# Mutations in a nanobody against a DUF4258 domain-containing protein

## Sequences and site

The target is a DUF4258 domain-containing protein from unclassified *Limnothrix*; the sequence shown may be one domain of it. The binder is a nanobody. Both are numbered sequentially along the chain shown.

Target: MTLDKHELQGIGRIERRTMPRSEFETLLADHGYYRTGSAPANGGRLKVWYGHATHDPIESIHSGDGRIVITAYHPGPQP

Starting nanobody: QVQLVESGGGSAQPGGSLRLSCAVSGSKSSRPLLGWFRQAPGKQRELVARIISPIGLINYADSVKGRFTISRDNGWNTVYLQSNSLKPEDSAVYYCNVYEIDEEEGTLHYYWGQGTQVTVSS

Predicted structure:
Amino acid sequence: MTLDKHELQGIGRIERRTMPRSEFETLLADHGYYRTGSAPANGGRLKVWYGHATHDPIESIHSGDGRIVITAYHPGPQP
Amino acid sequence: QVQLVESGGGSAQPGGSLRLSCAVSGSKSSRPLLGWFRQAPGKQRELVARIISPIGLINYADSVKGRFTISRDNGWNTVYLQSNSLKPEDSAVYYCNVYEIDEEEGTLHYYWGQGTQVTVSS
Repeated sequence: MTLDKHELQGIGRIERRTMPRSEFETLLADHGYYRTGSAPANGGRLKVWYGHATHDPIESIHSGDGRIVITAYHPGPQP
Repeated sequence: QVQLVESGGGSAQPGGSLRLSCAVSGSKSSRPLLGWFRQAPGKQRELVARIISPIGLINYADSVKGRFTISRDNGWNTVYLQSNSLKPEDSAVYYCNVYEIDEEEGTLHYYWGQGTQVTVSS
């Protein structure tokens, strides 16, 4: 799982394996994304969601302390 | 469980108006994205309008700006689309779309309604 494995709508592919959360959130905000929620994730990690007025939401997986973004992607449609 | 029920569709004359409604039911949840999409025969589904809660940011497709208005009730139980100055090219099935986050379960759900037909004759 790395940041460079997924294309993010409006941003493209981040050509880095990981990124500090603050840098990631600045990048997302510059492209119109807003943080909308978070929850615990598997392996003691943190899951965070970001919404957009026109694009699909982004789901990101962070380190356990939340400070490092490990990967991010658009989650598929759910029933 | 979340259920979306669209209503308010039907036939209109050019220049007419329709008010679409989307009743959202189910358990308590955060609903940060609420919107309307439409799909005409042979075309891809397209965004019409979307609200980002709680900041209240609203986006409209260029084709409906100044004619359509999205709104919601304070409880986020009903989302509306006031569709004025209707044109034949507005004819489509209109779908309500809700993005729901359950922070306790750590889940994201993305729901579509069954759609409501809008037909604008010439």

All structures and changes in binding described here are computed predictions, not laboratory observations, and whether any mutant truly binds is unknown.

The target site combines strand residues, among them Y34, T36, K47, W49 and G51, with loops spanning H52 to P57 and P75 to P79. In the starting model, binder residues I55 and L57 lie against target Y34, while I52, N59 and framework L47 cover the H52–T54 loop. The side chain of binder R50 hydrogen-bonds to the backbone of target H52 and H55. CDR1 contributes P32 against T36 and L33 against G51 and P57. From CDR3, I101 and L108 meet W49, Y99 meets P57, H109 meets Q78, Y110 meets P77, and the backbone of G106 hydrogen-bonds to K47.

Each mutant below is built on the current lead, which at first is the starting nanobody.

## I55V + Y99G

I55 in CDR2 lies against target Y34, and Y99 in CDR3 against P57. The first mutation trims one methylene; the second removes a whole aromatic side chain. The double mutant is predicted to bind more weakly, and the current lead stays unchanged. Its pose is too uncertain for new contacts to be read. Loss of the tyrosine ring may contribute, but the two effects are not separated.

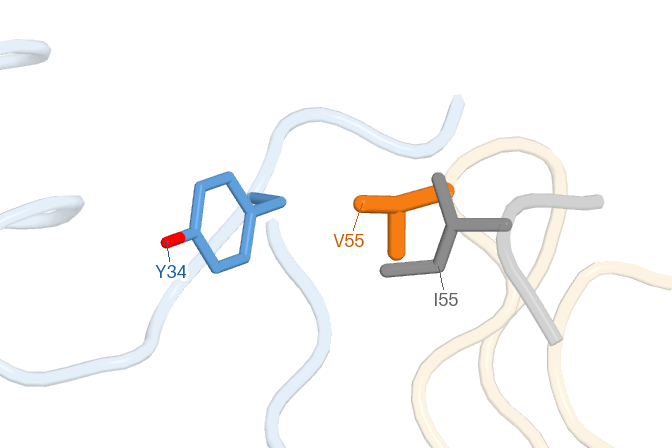
I55V beside target Y34, with the old side chain in gray, the new one in orange and target residues in blue. These views use one predicted model apiece and draw its polar contacts as dashes; only those that persist from model to model count as bonds in the text.

## L57I + I101T + Y110T

L57 of CDR2 touches target Y34, I101 of CDR3 fills space against T36 and W49, and Y110 of CDR3 rests on P77. The calculation disfavors the triple mutant, so none of its mutations is kept. The model does not settle on a reliable placement. Two threonines offer less nonpolar surface than the residues they replace, a possible reason for the loss.

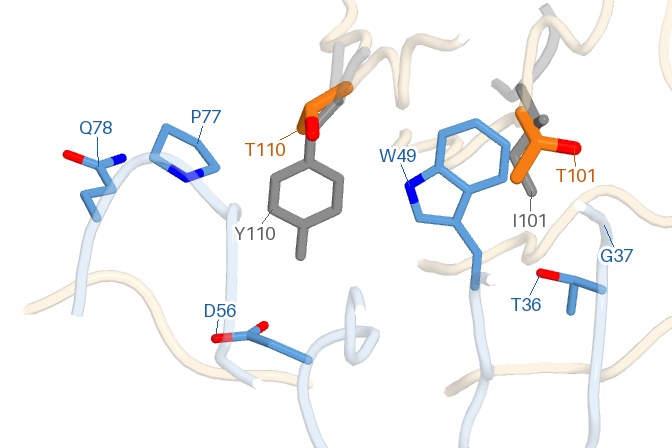
I101T and Y110T near target residues T36, W49, P77 and Q78.

## R50Q + Y110I

In CDR2, the R50 side chain hydrogen-bonds to the backbone of target H52 and H55 and lies along A53. Y110 again starts on P77. This mutant is expected to be a weaker binder, leaving the lead as it was. Its contacts cannot be assigned with confidence. Glutamine is shorter than arginine and uncharged, so it may replace those hydrogen bonds poorly, though Y110I could also be responsible.

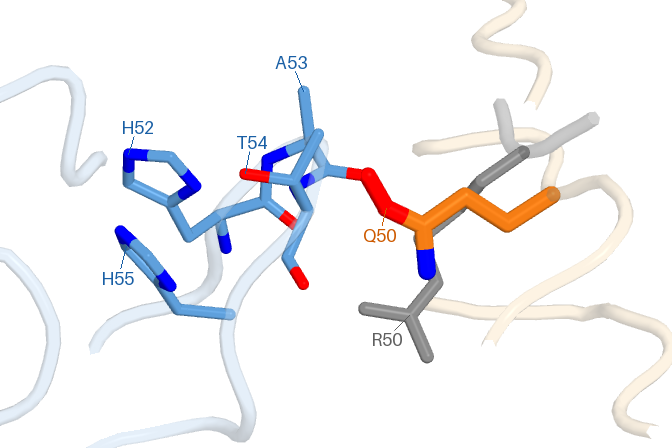
R50Q beside target residues H52, A53, T54 and H55.

## G106A

G106 sits in CDR3, where its backbone hydrogen-bonds to target K47. Alanine adds a single methyl group. The mutant is predicted to bind far more tightly and becomes the current lead, carrying A106 forward. The backbone hydrogen bond to K47 remains. Alanine is less flexible than glycine, which might steady the loop, but the contacts themselves do not explain so large a gain.

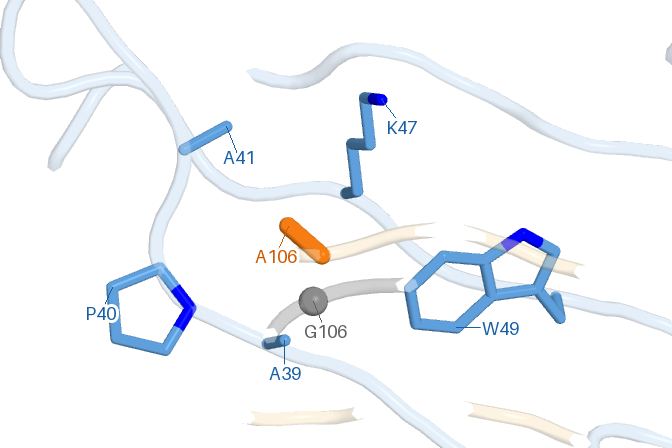
G106A near target residues A39, P40, A41, K47 and W49.

## I52N

I52 in CDR2 packs against target Y34, H52 and A53 in the current lead. Asparagine puts a polar amide in its place. The calculation strongly disfavors this mutant, and I52 is retained. No trustworthy pose emerges from the model. The likely cost is the loss of nonpolar surface where isoleucine had been covering the target.

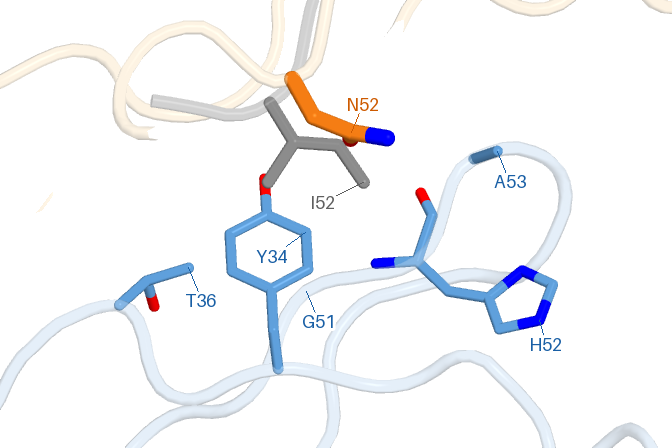
I52N near target residues Y34, T36, G51, H52 and A53.

## P32Q

P32, in CDR1, makes a nonpolar contact with target T36. Glutamine is longer, polar and more flexible. The mutant is expected to be a much weaker binder, so P32 stays in the lead. Where glutamine would sit remains unclear from the model. Its greater flexibility and polarity may both count against it here.

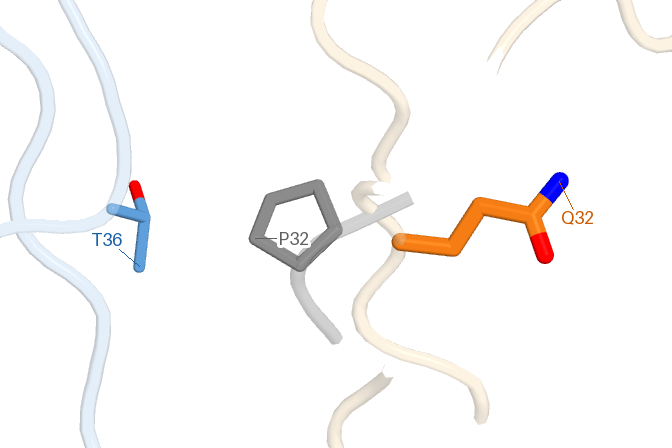
P32Q beside target T36.

## R50S + H109F

R50 holds its hydrogen bonds to the backbone of target H52 and H55, while H109 in CDR3 only grazes Q78. The double mutant is predicted to bind more weakly and is not carried forward. The binder shifts in the model: S50 has no lasting contact, although F109 now packs against Q78. I101 gains G37 and Y110 gains P57, but L33 loses G51 and P57, and I52 loses H52. Serine is too short to stand in for arginine, which plausibly outweighs the new aromatic contact.

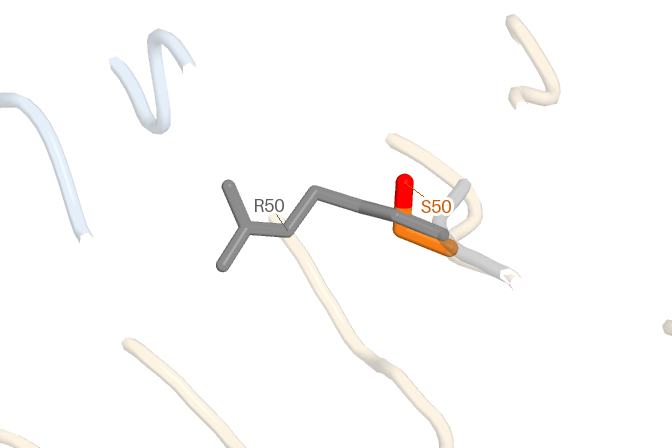
R50S, with the old binder laid onto the new pose and no target residue close enough to be drawn.

## T107R + Y110K

T107 lightly touches target W49, and Y110 packs on P77; both are in CDR3. The mutations introduce two positive charges. Together they are favored by the calculation, and R107 and K110 enter the current lead. R107 makes only light contact with W49 and Q78, while K110 finds no stable partner in this model. The visible contacts therefore do not account for the gain, nor can it be assigned to either mutation.

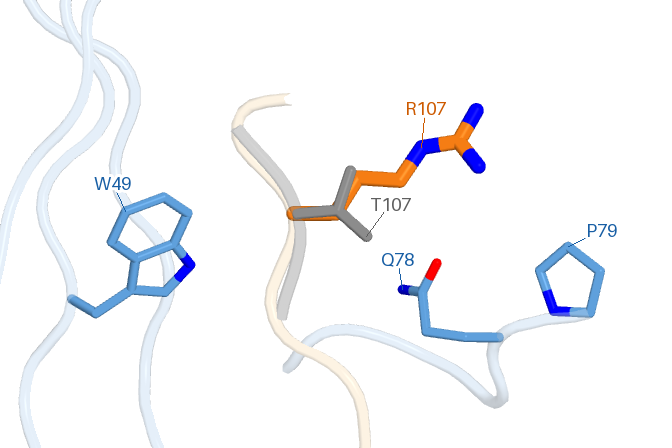
T107R near target residues W49, Q78 and P79.

## L33Y

L33 in CDR1 packs against target G51 and P57. Tyrosine is bulkier and carries a hydroxyl group. The mutant is predicted to bind much more weakly, and L33 remains. The model offers no secure view of the new side chain. Tyrosine may simply be too large for the space leucine occupies.

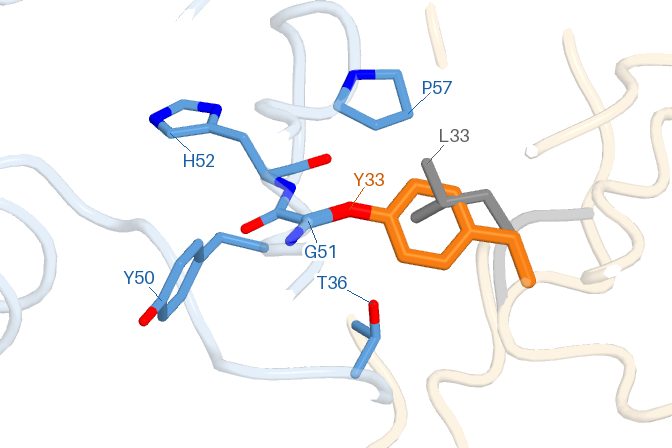
L33Y near target residues T36, Y50, G51, H52 and P57.

## Y99N + I101Q

Y99 covers target P57 and I101 packs on W49, both from CDR3. Each mutation replaces a large, mostly nonpolar side chain with a polar amide. The calculation disfavors the pair by a wide margin; the lead does not change. Its binding pose is unresolved. Amides are poor substitutes for nonpolar packing against proline and tryptophan, which fits the result without dividing the blame.

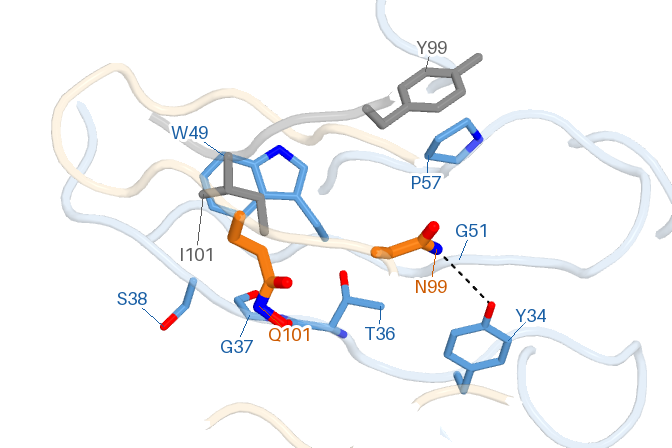
Y99N and I101Q near target residues T36, G37, W49, G51 and P57.

## I101V + R107W

I101 is again the residue packed on target W49, and R107 lightly touches W49 and Q78. Valine shortens the first side chain, while tryptophan makes the second bulky and uncharged. This mutant is expected to be a far weaker binder, and neither mutation is adopted. The predicted complex is not dependable enough to show new contacts. Loss of the arginine's charge is one possible cause, inseparable here from the smaller residue at 101.

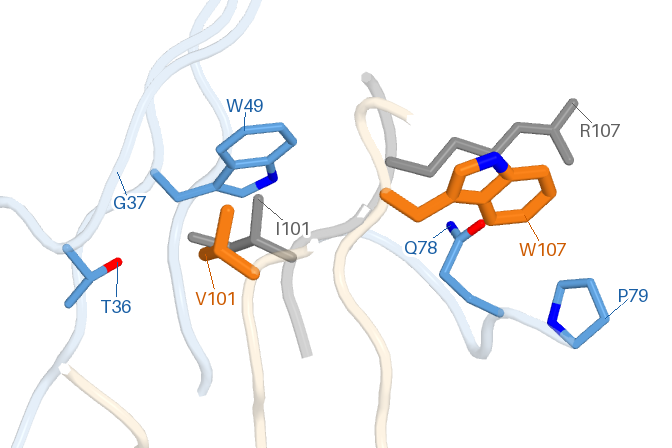
I101V and R107W near target residues T36, G37, W49, Q78 and P79.

## L33F + L57I

L33 contacts target G51 and P57 from CDR1; L57 contacts Y34 from CDR2. Phenylalanine adds an aromatic ring, and isoleucine changes only the branching. The double mutant is predicted to bind much more weakly, so both leucines stay. Contacts in the new state remain undetermined. The larger ring may fit badly at 33, but a contribution from L57I cannot be excluded.

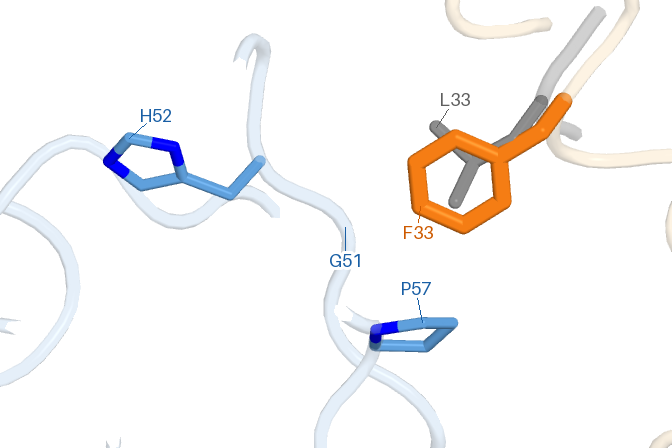
L33F near target residues G51, H52 and P57.

## P54A + I55V

P54 in CDR2 has no stable target contact, while I55 packs on target Y34. Both mutations make the side chains smaller. The pair is favored by the calculation, and A54 and V55 join the current lead. A54 now brushes R35 and T36, V55 keeps its contact with Y34, and I101 additionally reaches G37. Less bulk may allow a closer fit, though the separate contributions are unknown.

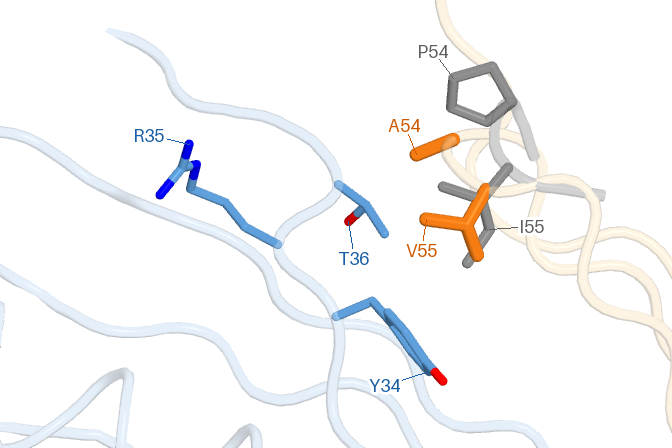
P54A and I55V near target residues Y34, R35 and T36.

## Y99L + E103V

Y99 packs on target P57, and E103, also in CDR3, lies against A39. Leucine removes the aromatic ring; valine removes a negative charge. The mutant is expected to be a much weaker binder, and the lead keeps Y99 and E103. Yet L99 still meets P57 and V103 still meets A39. The listed contacts thus leave the large loss unexplained.

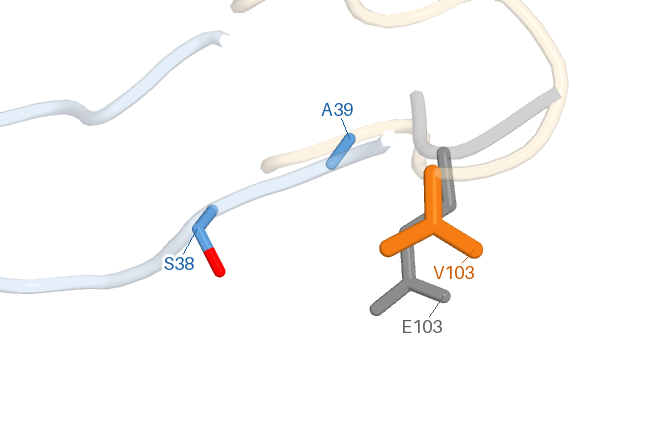
E103V near target residues S38 and A39.

## L108M

L108 in CDR3 packs on target W49, P57 and P75. Methionine is similarly nonpolar but more flexible. Predicted binding is essentially unchanged, and L108 stays in the lead for now. M108 keeps W49 and P57, loses P75, and gains a backbone hydrogen bond to Q78. Y99 gains a hydrogen bond to D56, while I101 loses G37. These gains and losses may roughly cancel.

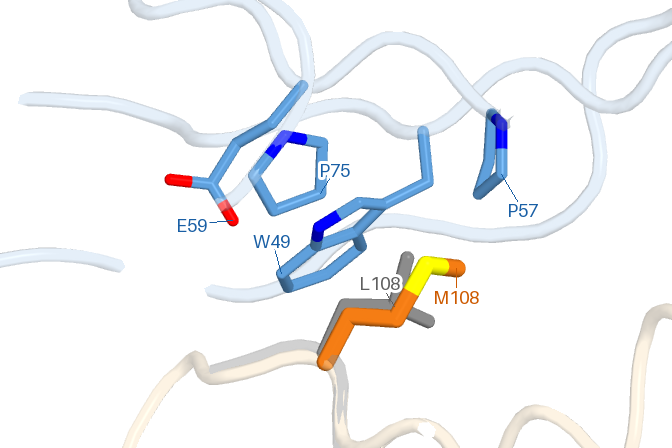
L108M near target residues W49, P57, E59 and P75.

## E100A + L108M + H109Y

All three positions lie in CDR3. E100 and H109 lack stable contacts in the current lead, whereas L108 packs on target W49, P57 and P75. The triple mutant is predicted to bind far more tightly, and A100, M108 and Y109 are carried forward. Y109 now packs on P77, Q78 and P79. M108 retains its packing and adds a backbone hydrogen bond to E59; Y99 both packs on and hydrogen-bonds to D56. A54 gains T36, while P32 loses T36, I52 loses A53 and I101 loses G37. The aromatic Y109 suits this proline-rich loop, but E100A may also help; L108M alone made little difference.

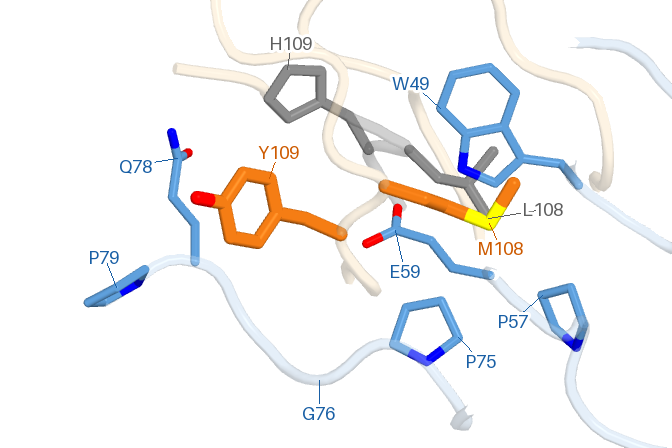
L108M and H109Y near target residues W49, E59, P75, Q78 and P79.

## A54L + R107Y

A54 touches target T36 from CDR2, and R107 lightly contacts K47, W49 and E59 from CDR3. Leucine enlarges the first side chain; tyrosine removes the positive charge of the second. The calculation strongly disfavors this mutant, so the lead is unchanged. L54 still meets T36, and Y107 packs on Q78. P32 regains T36 and I52 regains A53, but Y99 loses packing on D56 and P75, and M108 loses its hydrogen bond to E59. Losing arginine's charge near E59 may hurt, although A54L is equally unproven.

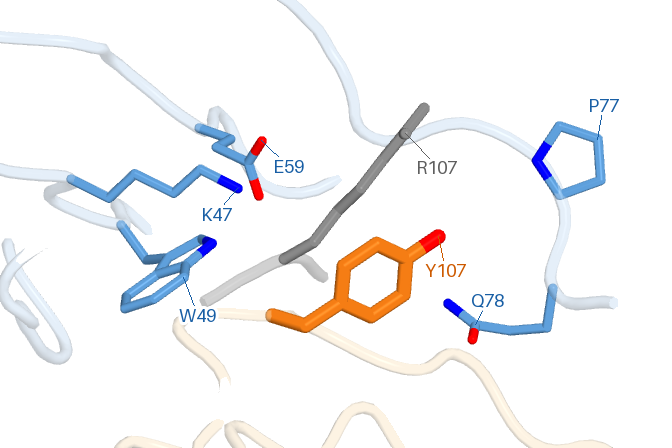
R107Y near target residues K47, W49, E59, P77 and Q78.

## V55L + R107L + Y109H

V55 packs on target Y34, R107 skims K47, W49 and E59, and Y109 covers P77, Q78 and P79. The mutations enlarge the first, remove charge from the second and return the third to histidine. This mutant is expected to be a far weaker binder, and none of them is kept. L55 still meets Y34, L107 only grazes K47 and W49, and H109 only grazes Q78 and P79. P32 gains T36, but A54 loses it, and Y99 loses D56 and P75 packing. The reduced aromatic cover at 109 is a plausible part of the loss.

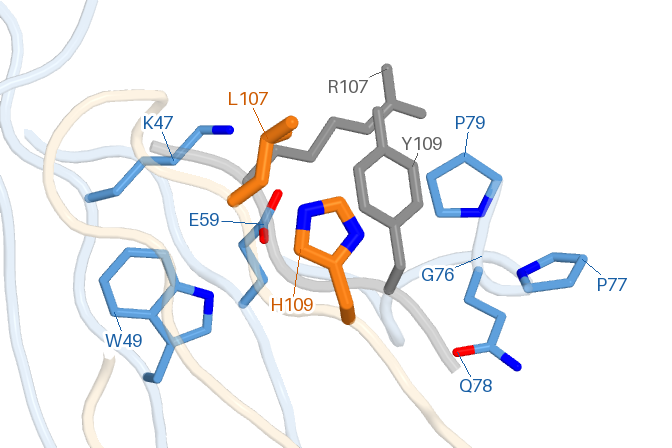
R107L and Y109H near target residues K47, W49, E59, P77, Q78 and P79.

## Y99W

Y99 now hydrogen-bonds to target D56 and packs on D56, P57 and P75. Tryptophan keeps an aromatic surface but is larger and lacks the hydroxyl group. It is predicted to bind more weakly, and Y99 remains in the lead. W99 preserves all three packing contacts but not the hydrogen bond. Elsewhere, M108 loses its hydrogen bond to E59, Y109 loses P77, and K110 loses a salt bridge with D56. Tryptophan's extra size may disturb these neighbors.

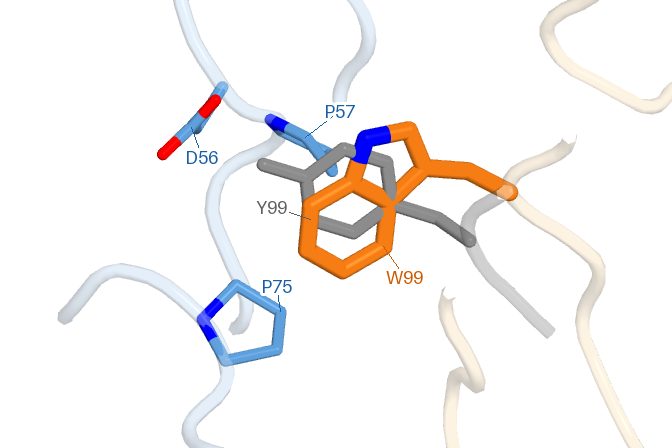
Y99W near target residues D56, P57 and P75.

## The final lead

The best design overall is the mutant that gained E100A, L108M and H109Y, on top of G106A, T107R, Y110K, P54A and I55V. It is predicted to bind far more tightly than the starting nanobody, with a confidently modelled interface.

Final nanobody: QVQLVESGGGSAQPGGSLRLSCAVSGSKSSRPLLGWFRQAPGKQRELVARIISAVGLINYADSVKGRFTISRDNGWNTVYLQSNSLKPEDSAVYYCNVYAIDEEEARMYKYWGQGTQVTVSS

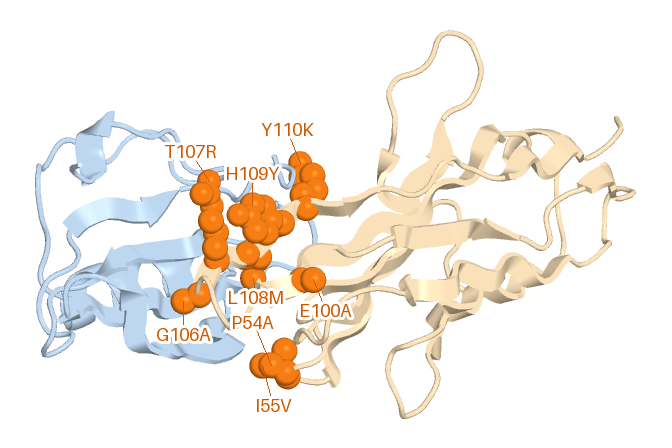
The whole final complex, with the target in pale blue, the binder in pale orange and the side chains that differ from the start as orange spheres.

## What this target favors in a binder

The predictions favor a nonpolar core from CDR1 and CDR2. At 52, isoleucine covers target Y34 and H52, and asparagine alone is strongly disfavored. At 33, leucine suits G51 and P57; tyrosine alone fails there, and phenylalanine fails in company. Proline is preferred to glutamine at 32, although its contact with T36 is absent from the final model. Small residues at 54 and 55 appear acceptable beside T36 and Y34, but only joint mutations support this. R50 should probably stay, since its side chain holds the backbone of H52 and H55 and both replacements accompany weaker predicted binding.

In CDR3, tyrosine at 99 is the best-supported aromatic: it packs on D56, P57 and P75 and hydrogen-bonds to D56, which tryptophan does not. I101 is best left nonpolar and full-sized against W49, though every replacement there was tested in combination. Alanine at 106 is clearly favored over glycine, while leucine and methionine are nearly equivalent at 108. Tyrosine at 109 appears well matched to P77, Q78 and P79. Arginine at 107 and lysine at 110 are favored as a pair, with K110 forming a salt bridge to D56 in the final model; uncharged replacements at 107 occur only in weaker predicted mutants. The main things to avoid are polar amides in the nonpolar core, added bulk at 33 and loss of the tyrosine at 99.